# Design review: a nanobody against a Streptomyces HNH nuclease domain-containing protein

The target was an HNH nuclease domain-containing protein from Streptomyces, and the binder was a 120-residue nanobody.

Target sequence: MPMGNAVSGVKKRRRRRPAGWLSRREYAVKRRCEEWGVPYETVSRAKVFNRDGWICQLCGQPIDRVIRFPKPLSKSLDHIVPLSHGPGTPGHVLSNCQAAHLGCNSSKGNRV

Starting nanobody: QVQLQESGGGLVQAGGSLRLSCAASGSTSNINSRGWYRQAPGKQRELVAHSPSGRPSLYADSVKGRFTISRDNAKNTVYLQMNSLKPEDTAVYYCNAVVREASGRFVSYWGQGTQVTVSS

Predicted structure:
Amino acid sequence: MPMGNAVSGVKKRRRRRPAGWLSRREYAVKRRCEEWGVPYETVSRAKVFNRDGWICQLCGQPIDRVIRFPKPLSKSLDHIVPLSHGPGTPGHVLSNCQAAHLGCNSSKGNRV
Amino acid sequence: QVQLQESGGGLVQAGGSLRLSCAASGSTSNINSRGWYRQAPGKQRELVAHSPSGRPSLYADSVKGRFTISRDNAKNTVYLQMNSLKPEDTAVYYCNAVVREASGRFVSYWGQGTQVTVSS
Repeated sequence: MPMGNAVSGVKKRRRRRPAGWLSRREYAVKRRCEEWGVPYETVSRAKVFNRDGWICQLCGQPIDRVIRFPKPLSKSLDHIVPLSHGPGTPGHVLSNCQAAHLGCNSSKGNRV
Repeated sequence: QVQLQESGGGLVQAGGSLRLSCAASGSTSNINSRGWYRQAPGKQRELVAHSPSGRPSLYADSVKGRFTISRDNAKNTVYLQMNSLKPEDTAVYYCNAVVREASGRFVSYWGQGTQVTVSS
């Protein structure tokens, strides 16, 4: 079991996937993408939050990185088009991800 | 497009006070909120204070009761009053404006930063 620390992967297409780089969170998202039949690629959460300036894209208020799960104001990665919308949606890709508060994301549910 | 210019940084002894200013220019009518962030050497930029339009200000726990954000809307300027300064407050302070674009996205604009150094 990788500890998120540097190993694994494995393919003819040399996309350079070390083992362990799929965090528990990324692994869970990959399984959800398979369930809904939508595209998956590994997305850096840091890249999403830094791109969005740590501003919740659902409410326009800052996300304080000191606030921890499961508080409603803690950070969350939102899919702009939810994965549950199924085939034809963008899936788990950088352009379909945005920064959001956990509570705002939960309140959005599977709406667009 | 919004441009932000900070002023008021400097060197101050622990226990002292300093007031930072941030003037906004350009397309300022769409500003959703104003804020102050800081970044110490080797650390990530962190929120200090945030002032959304028409709502109470928010503060980092480390500055509550010591720092106050305020606005002068006629001058398009936001201030950070910093009292009871500690050496741990030493950082580059950046002002921030959040604008809601026509697309519905929230985009941040930043000033160039002003150095605050608190000596013991």

The site consisted mostly of target loop residues, notably I55 through P62 and D64, along with R51 and D52 in a helix and Q98 in a strand. Numbering is sequential along each chain and follows no antibody scheme. All structures and binding effects described here were computed, not measured.

In the starting model, the binder's CDR3 loop placed F106 against target I55, Q57, C59 and G60, with a backbone hydrogen bond to Q57. Binder V98 also touched target I55, and binder R105 formed a salt bridge with target D52 near the like-charged R51. In CDR1, N32 hydrogen-bonded to the backbone of target G60. In CDR2, H50 hydrogen-bonded to target Q61 and P52 rested against it, while H50 and framework L47 met target P62.

## 1. F to P at position 106

With F to P at position 106, predicted binding fell sharply from that of the starting design. The phenylalanine had lain across target I55, Q57, C59 and G60, whereas the proline candidate could not be placed reliably. Proline lacks both an aromatic ring and a backbone NH, so it may have disrupted the packing and the hydrogen bond to target Q57 together.

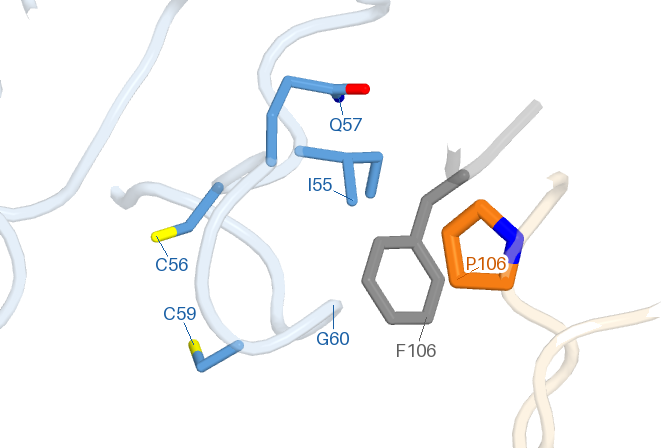
F to P at position 106, with the old side chain in gray, the new one in orange, and target I55, C56, Q57, C59 and G60 in blue. The close-ups each come from a single predicted structure, whose polar contacts are dashed; some don't hold up in repeat predictions, and the text doesn't count them.

## 2. F to S at position 106

The candidate with F to S at position 106 lost much of the starting design's predicted interaction strength. No dependable bound arrangement emerged. Serine retains an ordinary backbone, which suggested that losing the ring's broad contact with the target loop was damaging in itself.

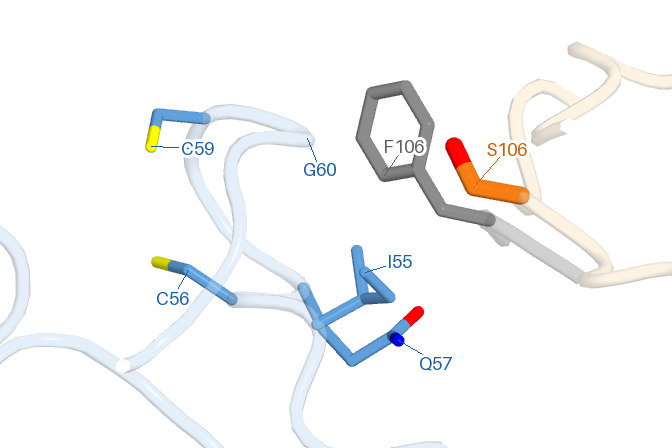
F to S at position 106, overlaid on the earlier pose beside target I55, Q57, C59 and G60.

## 3. V to P at position 98

V to P at position 98 made the binder inferior to the starting design in predicted binding. Valine had packed against target I55, and with proline the binding mode became uncertain. Proline may have removed that hydrophobic contact or distorted the base of CDR3.

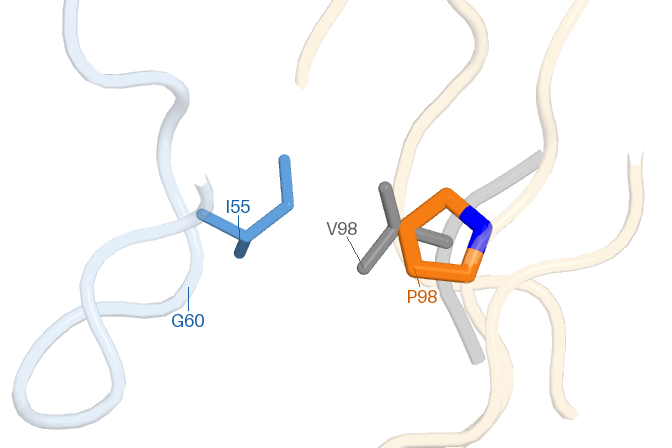
V to P at position 98, overlaid on the earlier pose beside target I55 and G60.

## 4. F to K at position 106

According to the prediction, F to K at position 106 made the binder far worse at holding the target. The model no longer settled on a convincing complex. Lysine is long, but its flexible, charged side chain was probably a poor substitute for a flat ring over target C59 and G60.

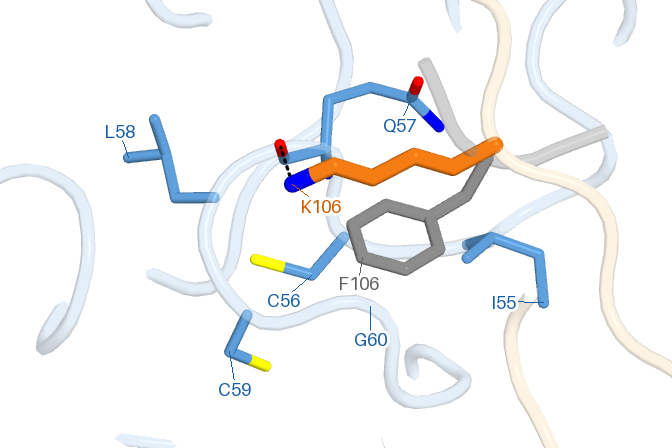
F to K at position 106, with target I55 through G60.

## 5. G to D at position 54 and F to L at position 106

G to D at position 54 together with F to L at position 106 placed the candidate far below the starting design in predicted binding. Binder G54, in CDR2, had made no persistent contact, whereas F106 had covered part of the target loop. The double mutant had no trustworthy placement. Loss of the ring was the likelier cause, although this candidate alone could not separate the mutations.

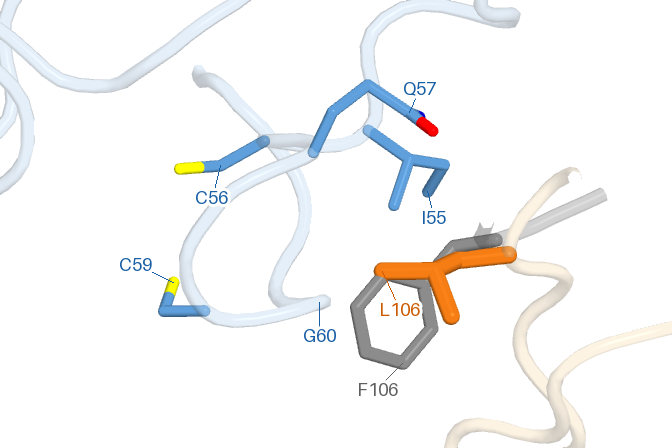
F to L at position 106, with target I55, Q57, C59 and G60.

## 6. G to D at position 54

With G to D at position 54 alone, predicted binding went up, and this became the best design so far. Neither glycine nor aspartate touched the target consistently, so the contacts did not explain the gain. Aspartate may have restrained CDR2 or complemented the target's overall positive charge. The result also pointed to leucine as the harmful mutation in candidate 5. Binder D54 was carried forward.

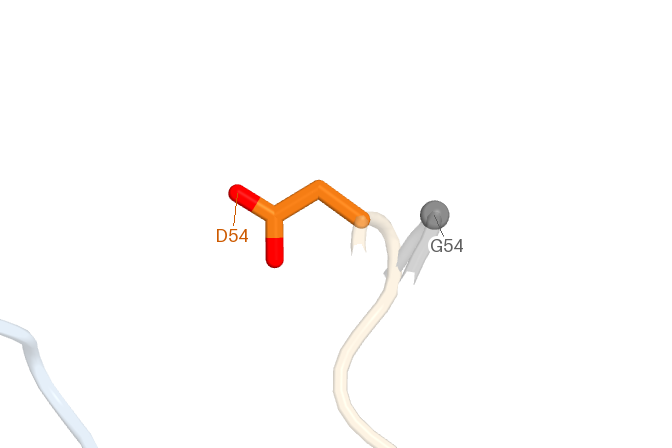
G to D at position 54, with the old binder overlaid on the new pose and no target residue near enough to draw.

## 7. E to L at position 101

The candidate with E to L at position 101 kept roughly the predicted strength of the best design so far and was not adopted. This CDR3 position made no lasting target contact with either side chain, so the added hydrophobic surface apparently found no partner.

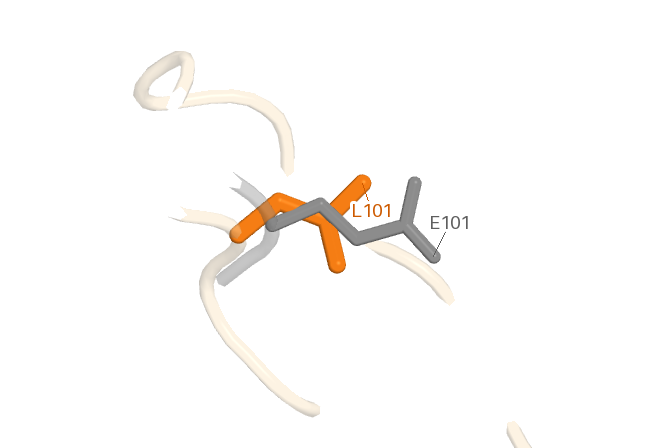
E to L at position 101, with no target residue near enough to draw.

## 8. S to T at position 57 and E to L at position 101

S to T at position 57 combined with E to L at position 101 left predicted binding on par with the best design so far. Neither position engaged the target steadily, before or after. The hydrogen bond from binder N32 to the backbone of target G60 disappeared without an evident net cost. The pair was not carried into the next candidate.

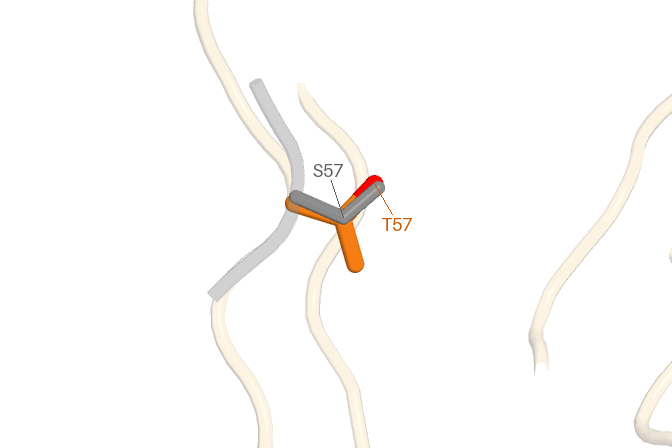
S to T at position 57, with no target residue within drawing range.

## 9. S to T at position 57

According to the prediction, S to T at position 57 alone made the binder about as good at holding the target as before. Threonine kept the hydroxyl and added a methyl group, but like serine it formed no regular target contact. Candidate 6 remained the best design so far.

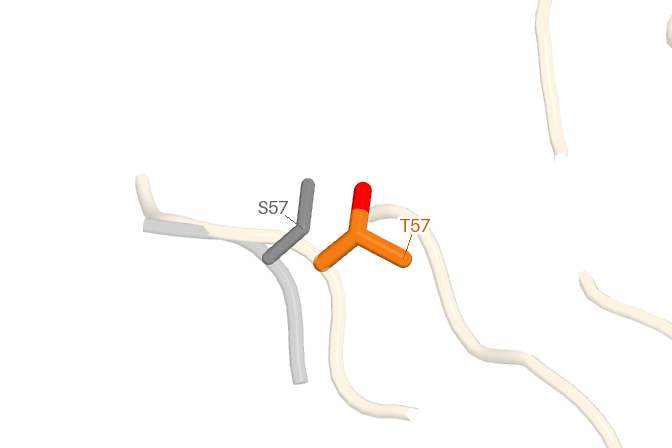
S to T at position 57, with no target residue close enough to show.

## 10. P to I at position 52 and F to K at position 106

The calculation put P to I at position 52 with F to K at position 106 far below the best design so far. Binder P52 had rested on target Q61 and binder F106 on the preceding stretch of loop, but the candidate's position on the target was unresolved. Lysine had already been very damaging alone, so the effect of isoleucine could not be judged.

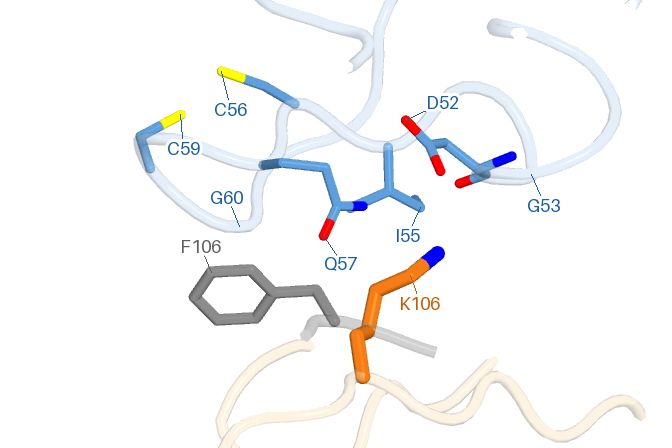
F to K at position 106, overlaid on the earlier pose beside target D52, I55, Q57, C59 and G60.

## 11. S to P at position 33 and R to W at position 105

With S to P at position 33 and R to W at position 105, predicted binding dropped steeply. Binder S33 had only grazed target G60 and Q61, while binder R105 had paired with target D52 and leaned on Q57. No reliable complex was obtained. Tryptophan cannot form the salt bridge and proline may have bent CDR1, so either could have contributed.

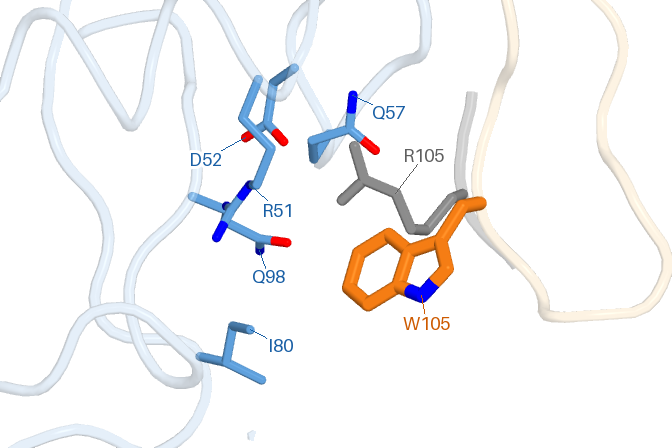
R to W at position 105, overlaid on the earlier pose beside target R51, D52, Q57, I80 and Q98.

## 12. F to I at position 106

The modelled interaction with F to I at position 106 lost a great deal of strength against the best design so far. The phenylalanine's fit over target I55, Q57, C59 and G60 gave way to an uncertain placement. Hydrophobicity alone seemed insufficient, perhaps because a branched side chain cannot lie flat against the backbone exposed at a glycine.

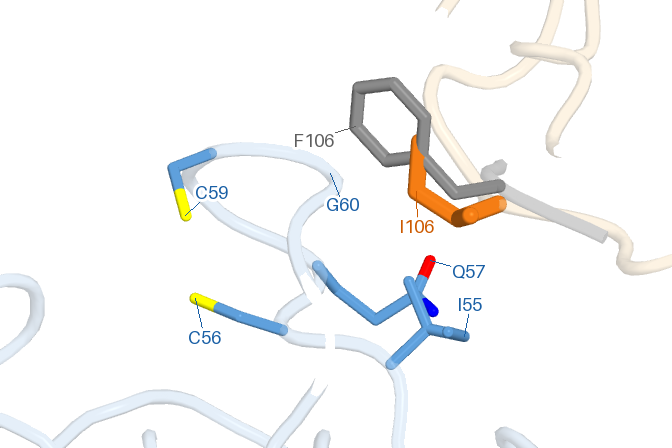
F to I at position 106, overlaid on the earlier pose beside target I55, Q57, C59 and G60.

## 13. F to Y at position 106

F to Y at position 106 left the binder on par with the best design so far in expected binding. Tyrosine reproduced the packing against target I55, Q57, C59 and G60, as well as the backbone hydrogen bond to Q57. This supported the aromatic ring as the feature that mattered. The hydroxyl brought no evident benefit, and phenylalanine stayed.

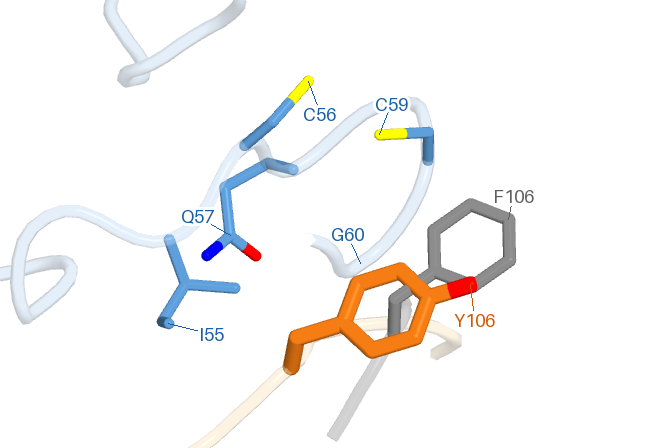
F to Y at position 106, with target I55, Q57, C59 and G60.

## 14. R to I at position 105

R to I at position 105 was predicted to make the binder much worse at holding the target. Arginine had formed the salt bridge to target D52 and packed against Q57, and without it the binder could not be positioned with confidence. Its charge and reach apparently outweighed any repulsion from target R51, and isoleucine offered neither.

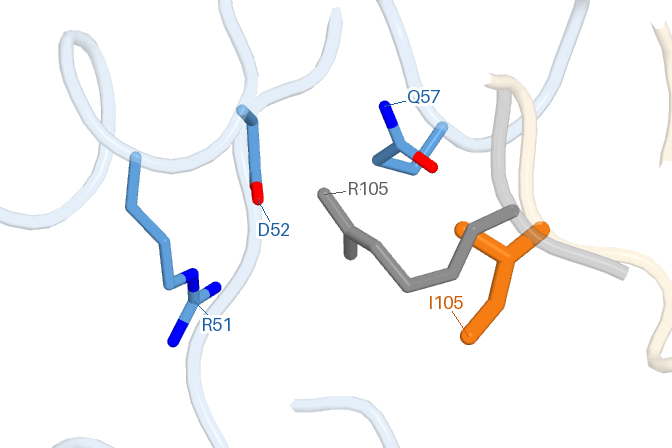
R to I at position 105, with target R51, D52 and Q57.

## 15. P to S at position 52

The prediction placed P to S at position 52 above the best design so far. Proline had simply rested against target Q61, whereas serine hydrogen-bonded to it. A small polar side chain plausibly suited the glutamine's amide better than a nonpolar ring did. The binder carrying S52 and D54 became the best design so far.

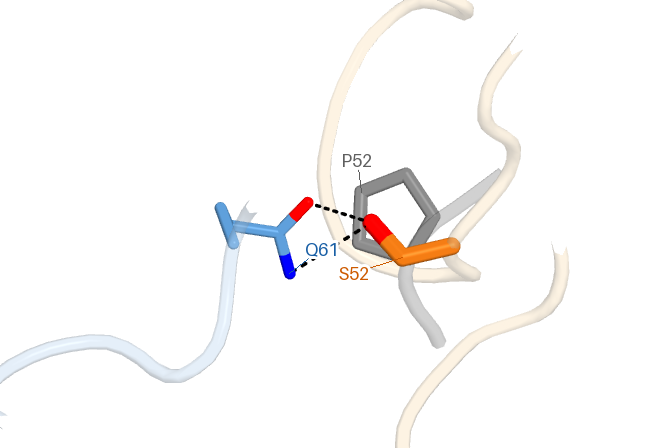
P to S at position 52, with target Q61.

## 16. F to Y at position 106

With F to Y at position 106 in this new background, predicted binding stayed about the same. Phenylalanine here packed against target Q57, C59 and G60. Tyrosine kept those contacts and the backbone hydrogen bond and also reached target I55, but the extra contact gave no clear advantage. The mutation was not kept.

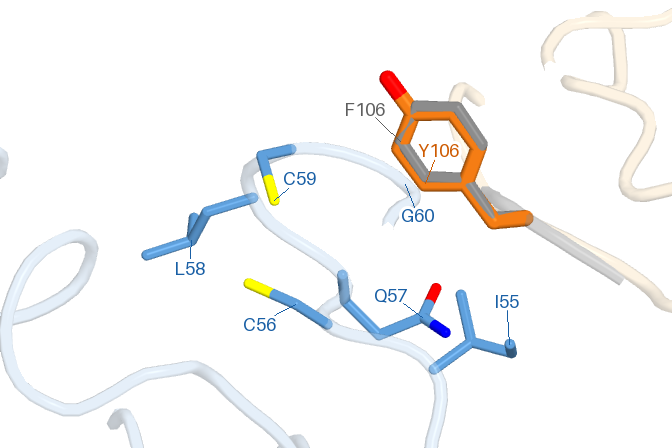
F to Y at position 106, with target I55 through G60.

## 17. S to D at position 33

The candidate with S to D at position 33 lost much of its predicted strength relative to the best design so far. Serine had only brushed target G60 and Q61. Aspartate gained a hydrogen bond to target Q61, but the one from binder S52 to that residue vanished. The carboxylate may have displaced a better partner while paying a price for shedding water at the interface.

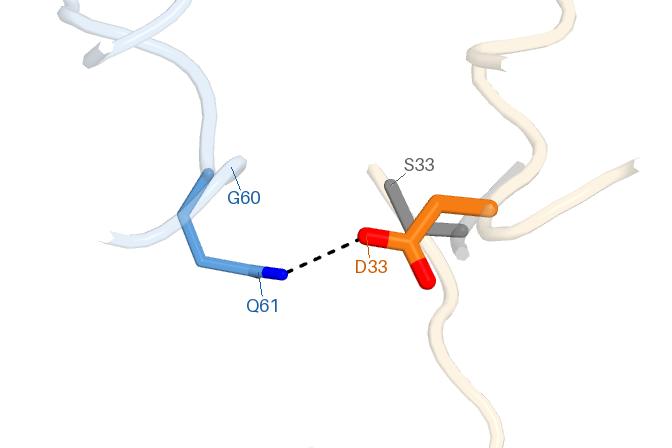
S to D at position 33, with target G60 and Q61.

## 18. F to I at position 106

F to I at position 106, now alongside binder S52, made the candidate far inferior to the best design so far in computed binding. No credible arrangement replaced the ring's contacts with target Q57, C59 and G60. The added hydrogen bond in CDR2 apparently could not compensate for losing the aromatic side chain.

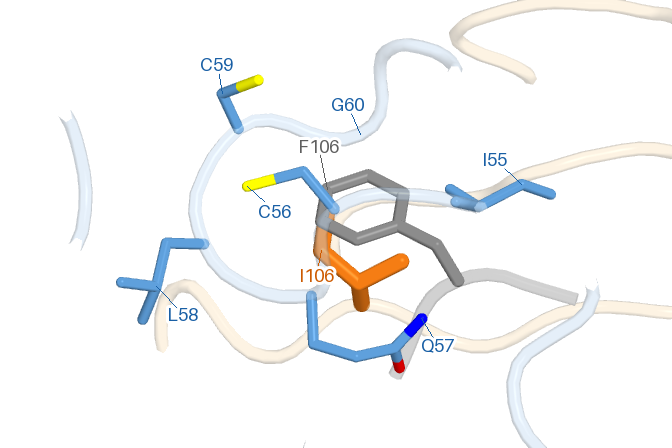
F to I at position 106, with target I55 through G60.

## 19. S to T at position 57 and E to L at position 101

According to the prediction, S to T at position 57 with E to L at position 101 made the binder far better at holding the target, and both were kept. Neither position had a stable target contact before or after. New packing appeared elsewhere: binder Y37 against target P62, binder L47 against target D64, and binder L58 against target Q61.

The same pair had been neutral in candidate 8, which differed only in having proline at position 52. Serine there may have allowed the pair to shift how CDR2 and the framework sat on the target loop. The contacts did not reveal a mechanism, and neither mutation was tested alone in this background, so neither could take the credit.

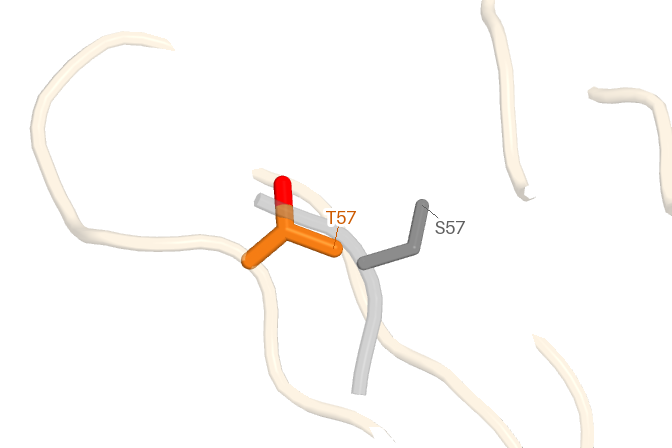
S to T at position 57, with no target residue near enough to draw.

## The resulting design

Candidate 19 was the best overall, with far better predicted binding than the start. It carried P to S at position 52, G to D at position 54, S to T at position 57 and E to L at position 101.

Final nanobody: QVQLQESGGGLVQAGGSLRLSCAASGSTSNINSRGWYRQAPGKQRELVAHSSSDRPTLYADSVKGRFTISRDNAKNTVYLQMNSLKPEDTAVYYCNAVVRLASGRFVSYWGQGTQVTVSS

Its interface was modelled with confidence. Binder N32 hydrogen-bonded to the backbone of target C59 and G60, and binder R55 packed against target C59 and Q61. Binder R105 kept its salt bridge and also hydrogen-bonded to target Q98. The hydrogen bond to target Q61 now came from binder S33, and none of the mutated residues, including S52, was among the steady contacts.

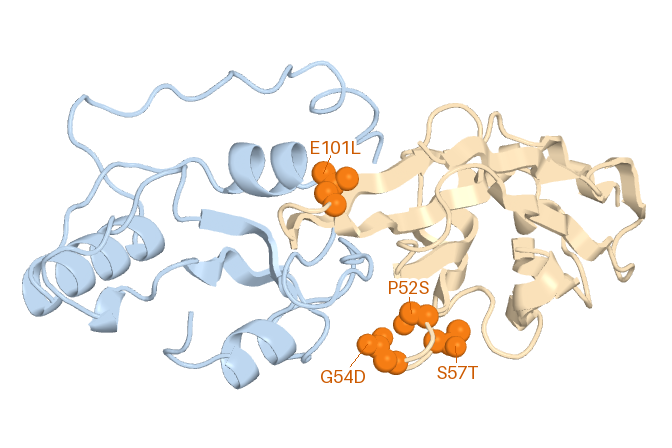
The whole final complex, with the target in pale blue, the binder in pale orange and the side chains that differ from the start as orange spheres.

## What this target wants from a binder

The predictions favored an aromatic ring, F or Y, at binder position 106 to cover target Q57, C59 and G60, and arginine at 105 to reach target D52. Valine at binder position 98 supplied hydrophobic contact with target I55. Near target Q61, they favored small, neutral, polar serines at binder positions 33 and 52, while binder Y37, L47, H50 and L58 gave target P62 a packing surface.

They disfavored every nonaromatic replacement tried at binder position 106, as well as isoleucine at 105, proline at 98 and aspartate at 33. Away from direct contact, they favored binder D54 and the pairing of T57 with L101, although that pair helped only once S52 was present.